A tyrosine near the end of a helix is the landmark of this site, in a neighbourhood of leucines, glutamates and a few basic side chains. It belongs to a glyoxalase-related protein domain-containing protein from Rhodobacterales, and the design set against it is a 63-residue minibinder.

Target, possibly one domain of the full protein: MQKDIPLPPVGELKAEARLLRTEAAKLGQPISHSTALERVAEYYGYRNWNILHARAANAPELQVGMRVEGCYLGQRFTGYVHGLAACGPNGHRRITLHFDKPVDVVQFDSFSSWRQRVSAVIDAGDRSPQKTSNGQPHLAVSPLT

Starting binder: NERKLRLYKLIFFFLKQMGSPKLIRKFLKRRGVTNEKIIEEAEYAFEHDKSRFYEIMDRLFGQ

The predicted pose of the binder on its target:
Amino acid sequence: MQKDIPLPPVGELKAEARLLRTEAAKLGQPISHSTALERVAEYYGYRNWNILHARAANAPELQVGMRVEGCYLGQRFTGYVHGLAACGPNGHRRITLHFDKPVDVVQFDSFSSWRQRVSAVIDAGDRSPQKTSNGQPHLAVSPLT
Amino acid sequence: NERKLRLYKLIFFFLKQMGSPKLIRKFLKRRGVTNEKIIEEAEYAFEHDKSRFYEIMDRLFGQ
């Protein structure tokens, strides 16, 4: 697997290692937790777990004031995080974004098709749980580099 | 879905390193696949055609 695939959060990487370990044991090929982590690292194209973990752990978490980019209802945007609040126990957060330019959305909203400030719930991967008919999240956010 | 497909690609990668096509048969049977022709096709693809193997896995377990 090539490393240009976006990395899941560290917690998801650890969950993948646990699933691999469970599947290996079911096949009569038990492996240690550390071996499972090394295999996950190799799968993502990294030499070892320490490198993968460091890369995933050092990915910047979204913070208020951070410059961001992403896709909202099919439209690319840049902007900044105006607000960020925990929303339940599962790592979900309510994010408020301020776009650098108004985004033209097609919606049922009777007042406008243009949005410059939006709020949505995002999961631990910085994506909304809601998806369009083609499977894309309604909102995906990444730090702007 | 994409999470399921990533898991199957991870398992393929792991099983390839173990070097045993019998493990793919055991994996499929544990997942409820009983059609022997499909199992044989998957075993062959596992050894010879990575792309075909992923197609079979997606057909069996994906959406």

Every structure and every verdict on binding here comes from computation, and none has been measured. Each round modifies the best design so far, which I call the reference.

Round 1 makes the replacements K9F/G19E/L23K, in the binder's first helix, the following loop and the second helix. The starting design has no reliable placement on the target, so the old residues have no known partners. My guess, from the prediction, is that the trio weakens binding. The variant cannot be placed either, leaving no contacts to explain why.

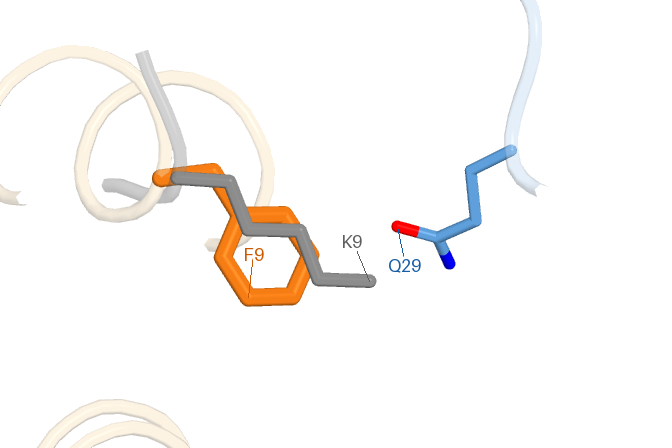
K9F near target Gln29, with the old side chain gray, the new one orange and target residues blue. Here and below, any dashes link polar atoms that lie close in one sampled model; the text goes by what most predictions agree on, which may be fewer bonds.

Round 2 tries F13Y/L23H/K26R across the first two helices, again with no known contacts beforehand. When this is modelled, the complex is destabilized. The docking remains uncertain, and the starting design is still the reference.

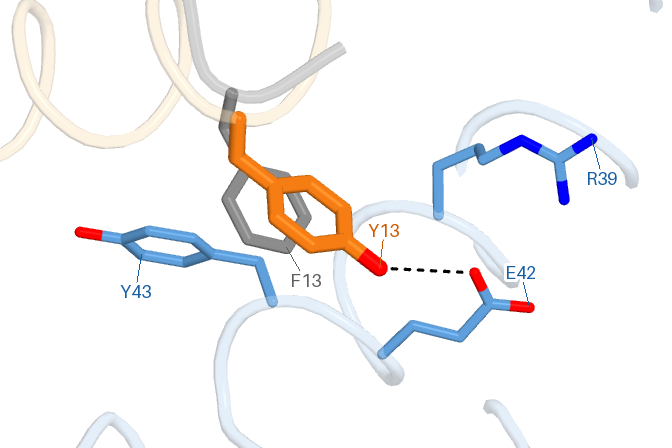
F13Y with target Arg39, Glu42 and Tyr43.

Round 3 puts one replacement in each helix of that unplaced binder, Y8M/R30M/E43I. What this does to predicted binding is improve it greatly, and the variant becomes the reference. A credible complex appears, with binder Met30 against target Lys26, while Met8 and Ile43 make no lasting contact. Removing a positive charge beside that lysine plausibly helps, though this round cannot apportion the credit.

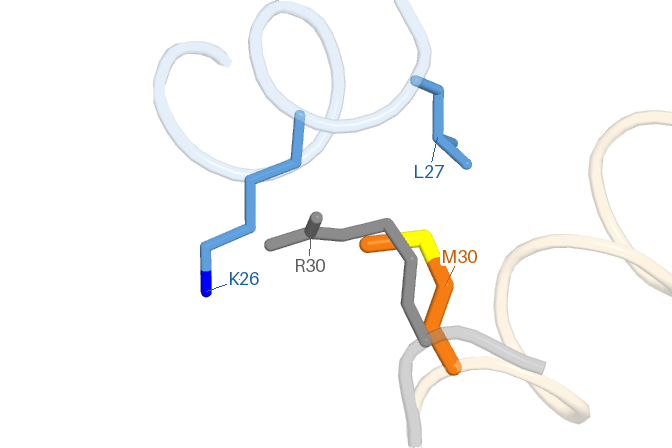
R30M with target Lys26 and Leu27.

Round 4 reverses one of those changes with M8Y, at a first-helix methionine with no regular target partner. Grafting it onto the reference loosens the modelled grip. Tyr8 finds no partner either, but binder Ile11 loses its contact with target Leu19. I suspect position 8 acts indirectly, through the way the helix is seated.

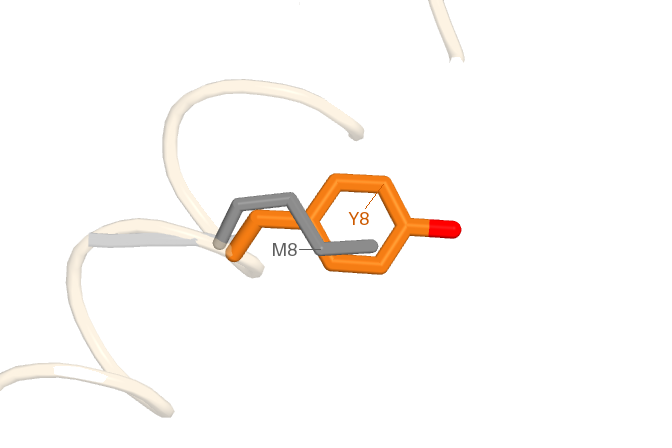
M8Y, with no target residue close enough to draw.

Round 5 is R3N/F14I/M18Q, all in the first helix. Binder Arg3 forms a salt bridge with target Glu12, Phe14 nestles among target Leu20, Ala24, Ile31 and Arg39, and Met18 rests on target Gln29. The variant is predicted to be a far weaker binder than the reference. It no longer docks convincingly. Losing the well-surrounded ring is a likely cause, but the other replacements may contribute.

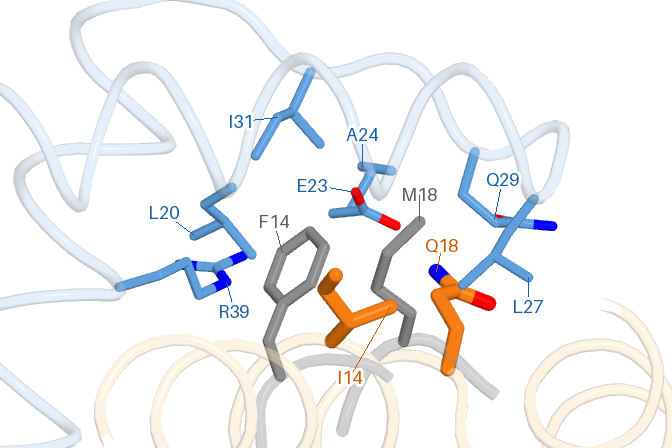
F14I and M18Q with target residues including Leu20, Ala24, Gln29, Ile31 and Arg39.

Round 6 makes L10F alone, at a first-helix leucine lying against target Glu16, Leu20 and Tyr43. In silico, this should lower affinity sharply. The binder loses its defined placement. Both side chains are hydrophobic, so I read this as a matter of shape, with a rigid ring too bulky for the leucine's space.

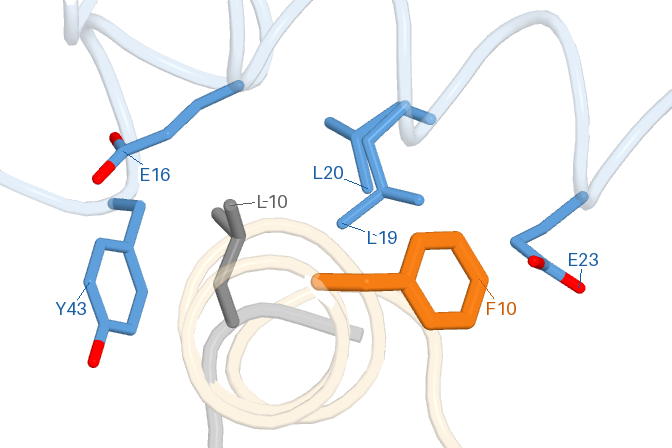
L10F laid onto the earlier pose, with target Glu16, Leu19, Leu20, Glu23 and Tyr43.

Round 7 moves a turn back along the helix for L7R, where the leucine touches target Glu16 and Leu19. Going by the model, my guess is that it strengthens binding, and it is carried forward. Arg7 keeps the Leu19 contact and adds a salt bridge to target Glu12. Arginine probably suits this spot because its aliphatic stem can cover the leucine while its charged tip reaches the acid.

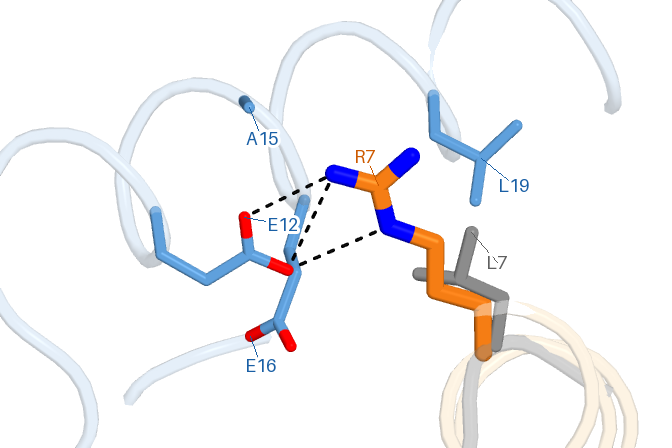
L7R with target Glu12, Ala15, Glu16 and Leu19.

Round 8 tries K9G/M18E/I24L. Binder Lys9 leans on target Tyr43 and Met18 on target Gln29, while Ile24, in the second helix, has no consistent partner. The modelled complex is destabilized. Gly9 and Glu18 only graze those partners, and binder Ile11 leaves target Leu19. There are gains too: binder Arg6 picks up a backbone hydrogen bond to Tyr43 and contact with target Tyr44, and Leu10 reaches target Val40. The lost packing may outweigh them.

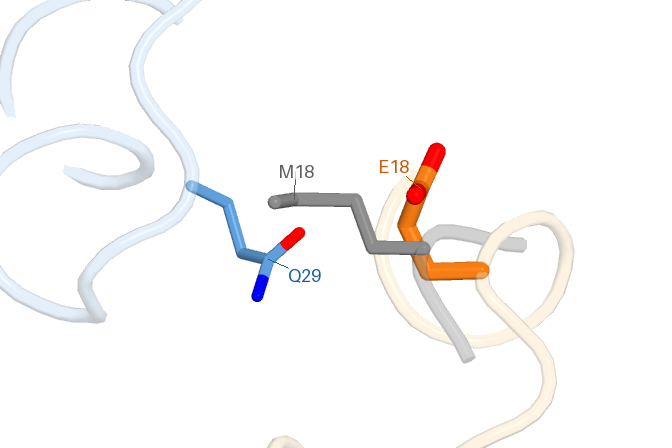
M18E with target Gln29.

Round 9 changes the first helix by R6P/F13Y/F14H. Arg6 brushes target Pro8, Glu16, Tyr43 and Tyr44, Phe13 lies on target Glu42 and Tyr43, and Phe14 fills its pocket by target Leu20. The effect on predicted binding is a large reduction. Tyr13 adds contact with target Arg39 and His14 hydrogen-bonds to it, but His14 misses target Ala24, and binder Gln17 loses a hydrogen bond to Glu42. A smaller, polar ring probably fills the pocket poorly, and proline may strain the helix.

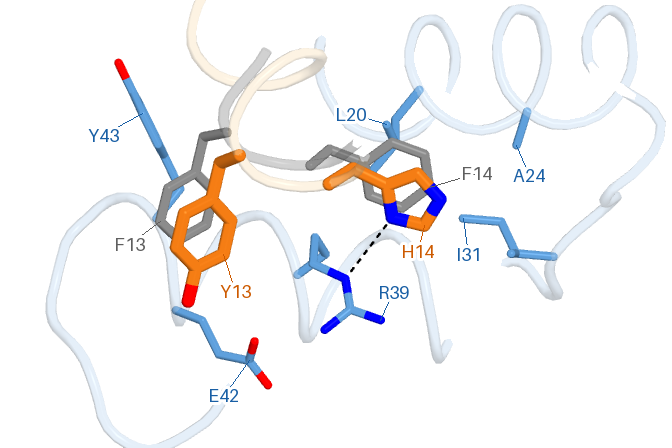
F14H and F13Y with target Leu20, Ala24, Ile31, Arg39, Glu42 and Tyr43.

Round 10 combines L10F/I11L/F27H. Binder Leu10 sits against target Glu16, Leu20 and Tyr43, Ile11 against target Leu19, and second-helix Phe27 against target Glu23 and Leu27. Grafting these onto the reference greatly loosens its computed grip. No trustworthy complex remains. L10F did as much alone, so we learn little about its companions.

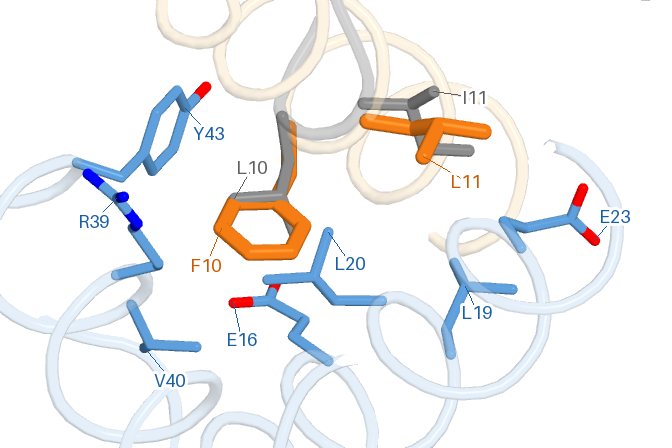
L10F and I11L with target residues including Glu16, Leu19, Leu20 and Tyr43.

Round 11 is R3N/R6E/F13Y. Binder Arg3 now rests against target Glu12, Arg6 lightly touches the patch around target Glu16 and Tyr43, and Phe13 covers target Glu42 and Tyr43. This variant is expected to bind more weakly than the reference. Asn3 only skims target Lys131, Glu6 hydrogen-bonds to Tyr43, Tyr13 keeps the same partners, and binder Glu2 meets target Pro129. Trading two arginines for an amide and an acid near the target's glutamates probably spoils the charge match.

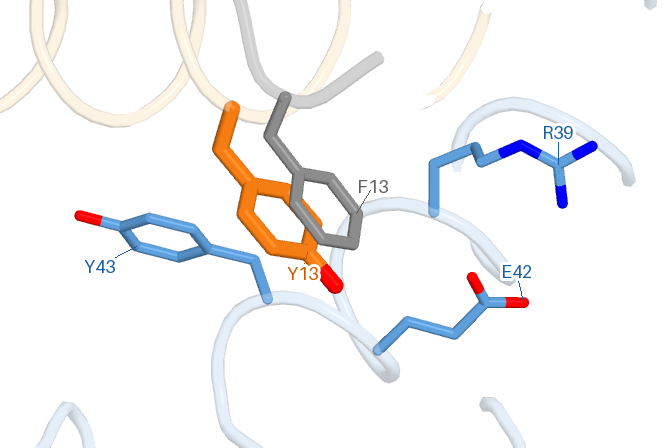
F13Y with target Arg39, Glu42 and Tyr43.

Round 12 makes R7L/L10P/K26Y. Binder Arg7 holds target Glu12 and Leu19, Leu10 lies between target Glu16, Leu20 and Tyr43, and the binder's own Lys26 touches target Leu27. In silico, affinity should fall steeply. The variant has no dependable docking. Proline in mid-helix is my first suspect, although the round also undoes the favourable L7R.

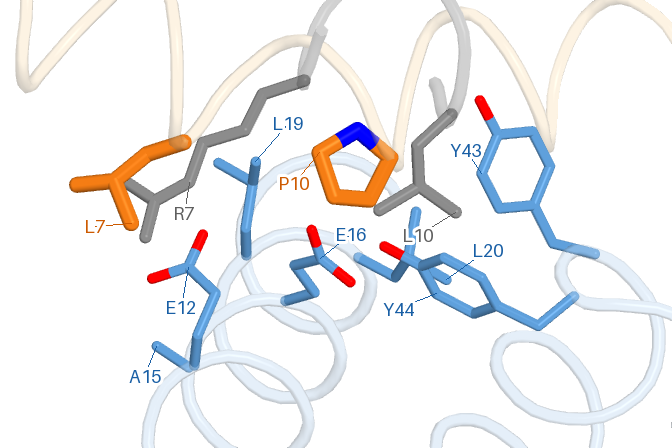
R7L and L10P laid onto the earlier pose, with target residues including Glu12, Leu19, Leu20 and Tyr43.

Round 13 tries K9G/L23A/F46M, one per helix. Binder Lys9 contacts target Tyr43, Leu23 contacts target Gln29, and Phe46 has no persistent partner. My reading of the prediction is that binding strengthens, and all three enter the reference. Gly9 and Ala23 hardly reach the target, Met46 stays uninvolved, and binder Leu15 leaves target Leu27. Binder Arg6, however, settles onto target Pro8 and Tyr44, with a backbone hydrogen bond to Tyr43. Glycine may let the helix approach more closely, but round 8 showed a similar shift and fared worse, so K9G is no guarantee.

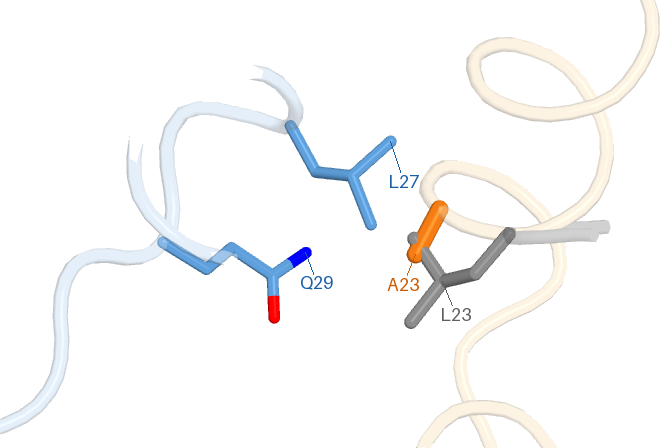
L23A with target Leu27 and Gln29.

Round 14 restores a starting residue with M30R, where the second-helix methionine lies along target Lys26. When it is modelled, the complex is strongly destabilized. Arg30 gains a salt bridge to target Glu23 but brings its charge close to that lysine, and binder Ser20 loses its hydrogen bond to target Gln29. Repulsion and lost packing seem to cost more than the bridge returns, which supports a real role for R30M in round 3.

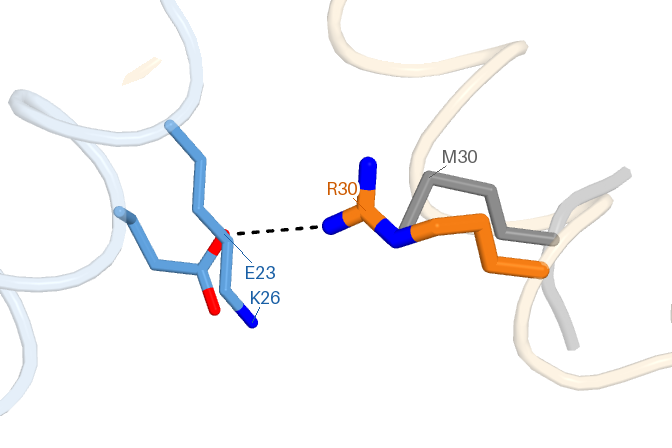
M30R with target Glu23 and Lys26.

Round 15 is R7Y/G9R/M30E. Binder Arg7 engages target Glu12 and Leu19, Gly9 just meets target Tyr43, and Met30 covers target Lys26. What the variant does to computed binding is reduce it. Tyr7 lies on target Glu16 and Leu19 but offers Glu12 only a hydrogen bond, while Arg9 and Glu30 make glancing contacts. Binder Arg3 loses Glu12, and Arg6 loses target Pro8 and its bond to Tyr43. Opposite charge at position 30 yields no salt bridge, suggesting that packing matters more there.

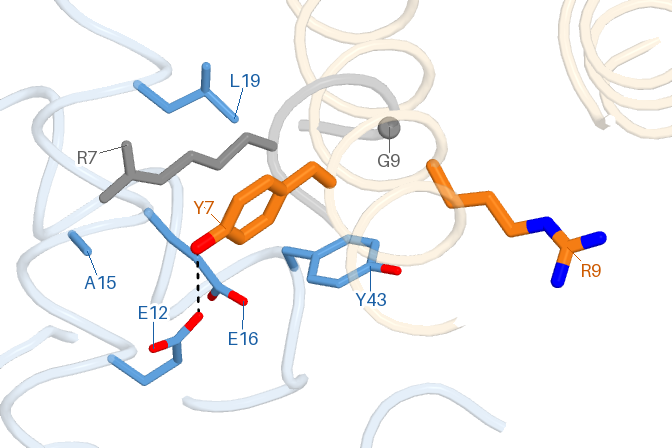
R7Y and G9R with target Glu12, Ala15, Glu16, Leu19 and Tyr43.

Round 16 makes L5R/K37E/H48N in the first and third helices, at positions without stable target contacts. Grafting them on improves the predicted grip, and the variant becomes the reference. The new side chains are equally uninvolved, so the contacts do not explain the gain.

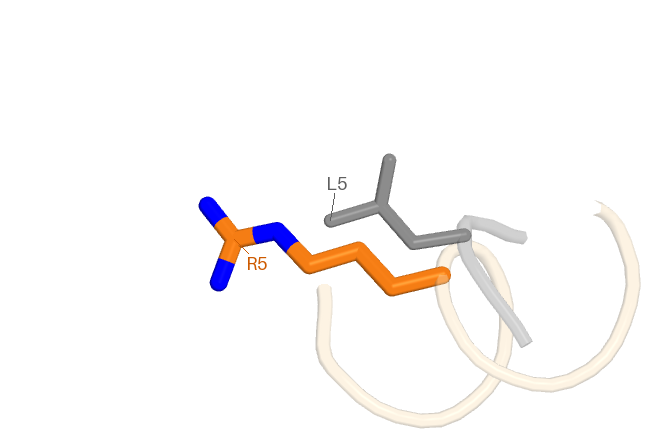
L5R, with no target residue close enough to draw.

Round 17 tries F13N/F14Y/M30L. Binder Phe13 lies over target Glu42 and Tyr43, Phe14 among target Leu20, Ala24, Ile31 and Arg39, and Met30 along target Lys26. The variant is modelled as a far weaker binder than the reference. Asn13 keeps only Tyr43, Tyr14 only Leu20 and Ala24, and Leu30 scarcely reaches target Lys26 and Leu27. Binder Ser20 loses its bond to target Gln29, and binder Arg31 comes close to the target lysine. All three positions lose packing, so the blame may be shared.

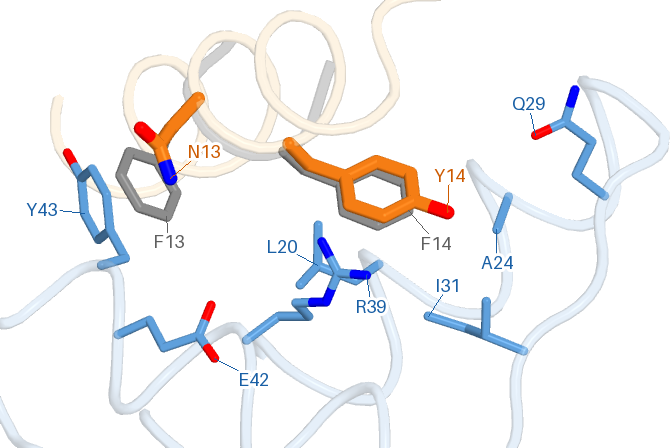
F14Y and F13N with target residues including Leu20, Ala24, Ile31, Arg39, Glu42 and Tyr43.

The best design is therefore that of round 16, carrying L5R/L7R/Y8M/K9G/L23A/R30M/K37E/E43I/F46M/H48N. It is predicted to bind far better than the start, through a confidently modelled interface.

Final binder: NERKRRRMGLIFFFLKQMGSPKAIRKFLKMRGVTNEEIIEEAIYAMENDKSRFYEIMDRLFGQ

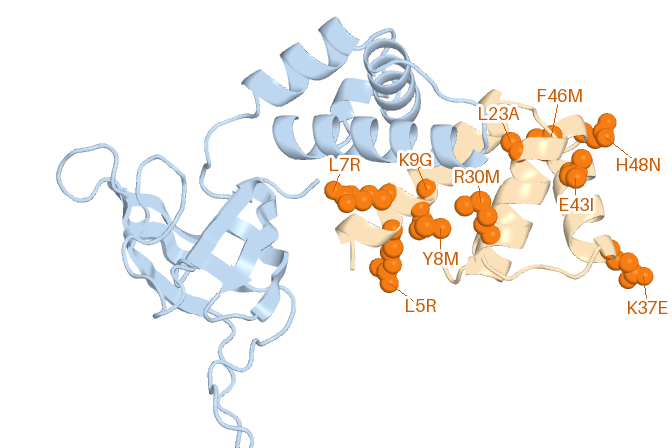
The final complex, with the target pale blue, the binder pale orange and side chains that differ from the start as orange spheres.

For this target, the predictions favor a first helix with a closely fitted hydrophobic face. That means leucine at binder position 10 against target Glu16, Leu20, Val40 and Tyr43, and phenylalanine at 14 among target Leu20, Ala24, Ile31 and Arg39. Flanking them are Ile11 on target Leu19 and Glu23, and Phe13 on target Glu42 and Tyr43. Toward the helix's start they favor arginines, most clearly at 7 for the salt bridge to target Glu12, with Arg3 on the same acid and Arg6 on target Pro8 and Tyr43.

At the other end, the favored design meets target Gln29 with Met18 and Ser20, and target Glu23 with a salt bridge from Arg31. Binder Lys26 lies on target Leu27 and bonds to the backbone of target Lys26, a residue best matched by a flexible, neutral methionine at binder position 30. Single replacements argue against phenylalanine at 10, arginine at 30 and tyrosine at 8, even though position 8 has no lasting target contact. Less certainly, since the changes came in groups, the predictions also disfavor proline in the first helix, replacing Phe14, and removing the arginines that face the target's glutamates.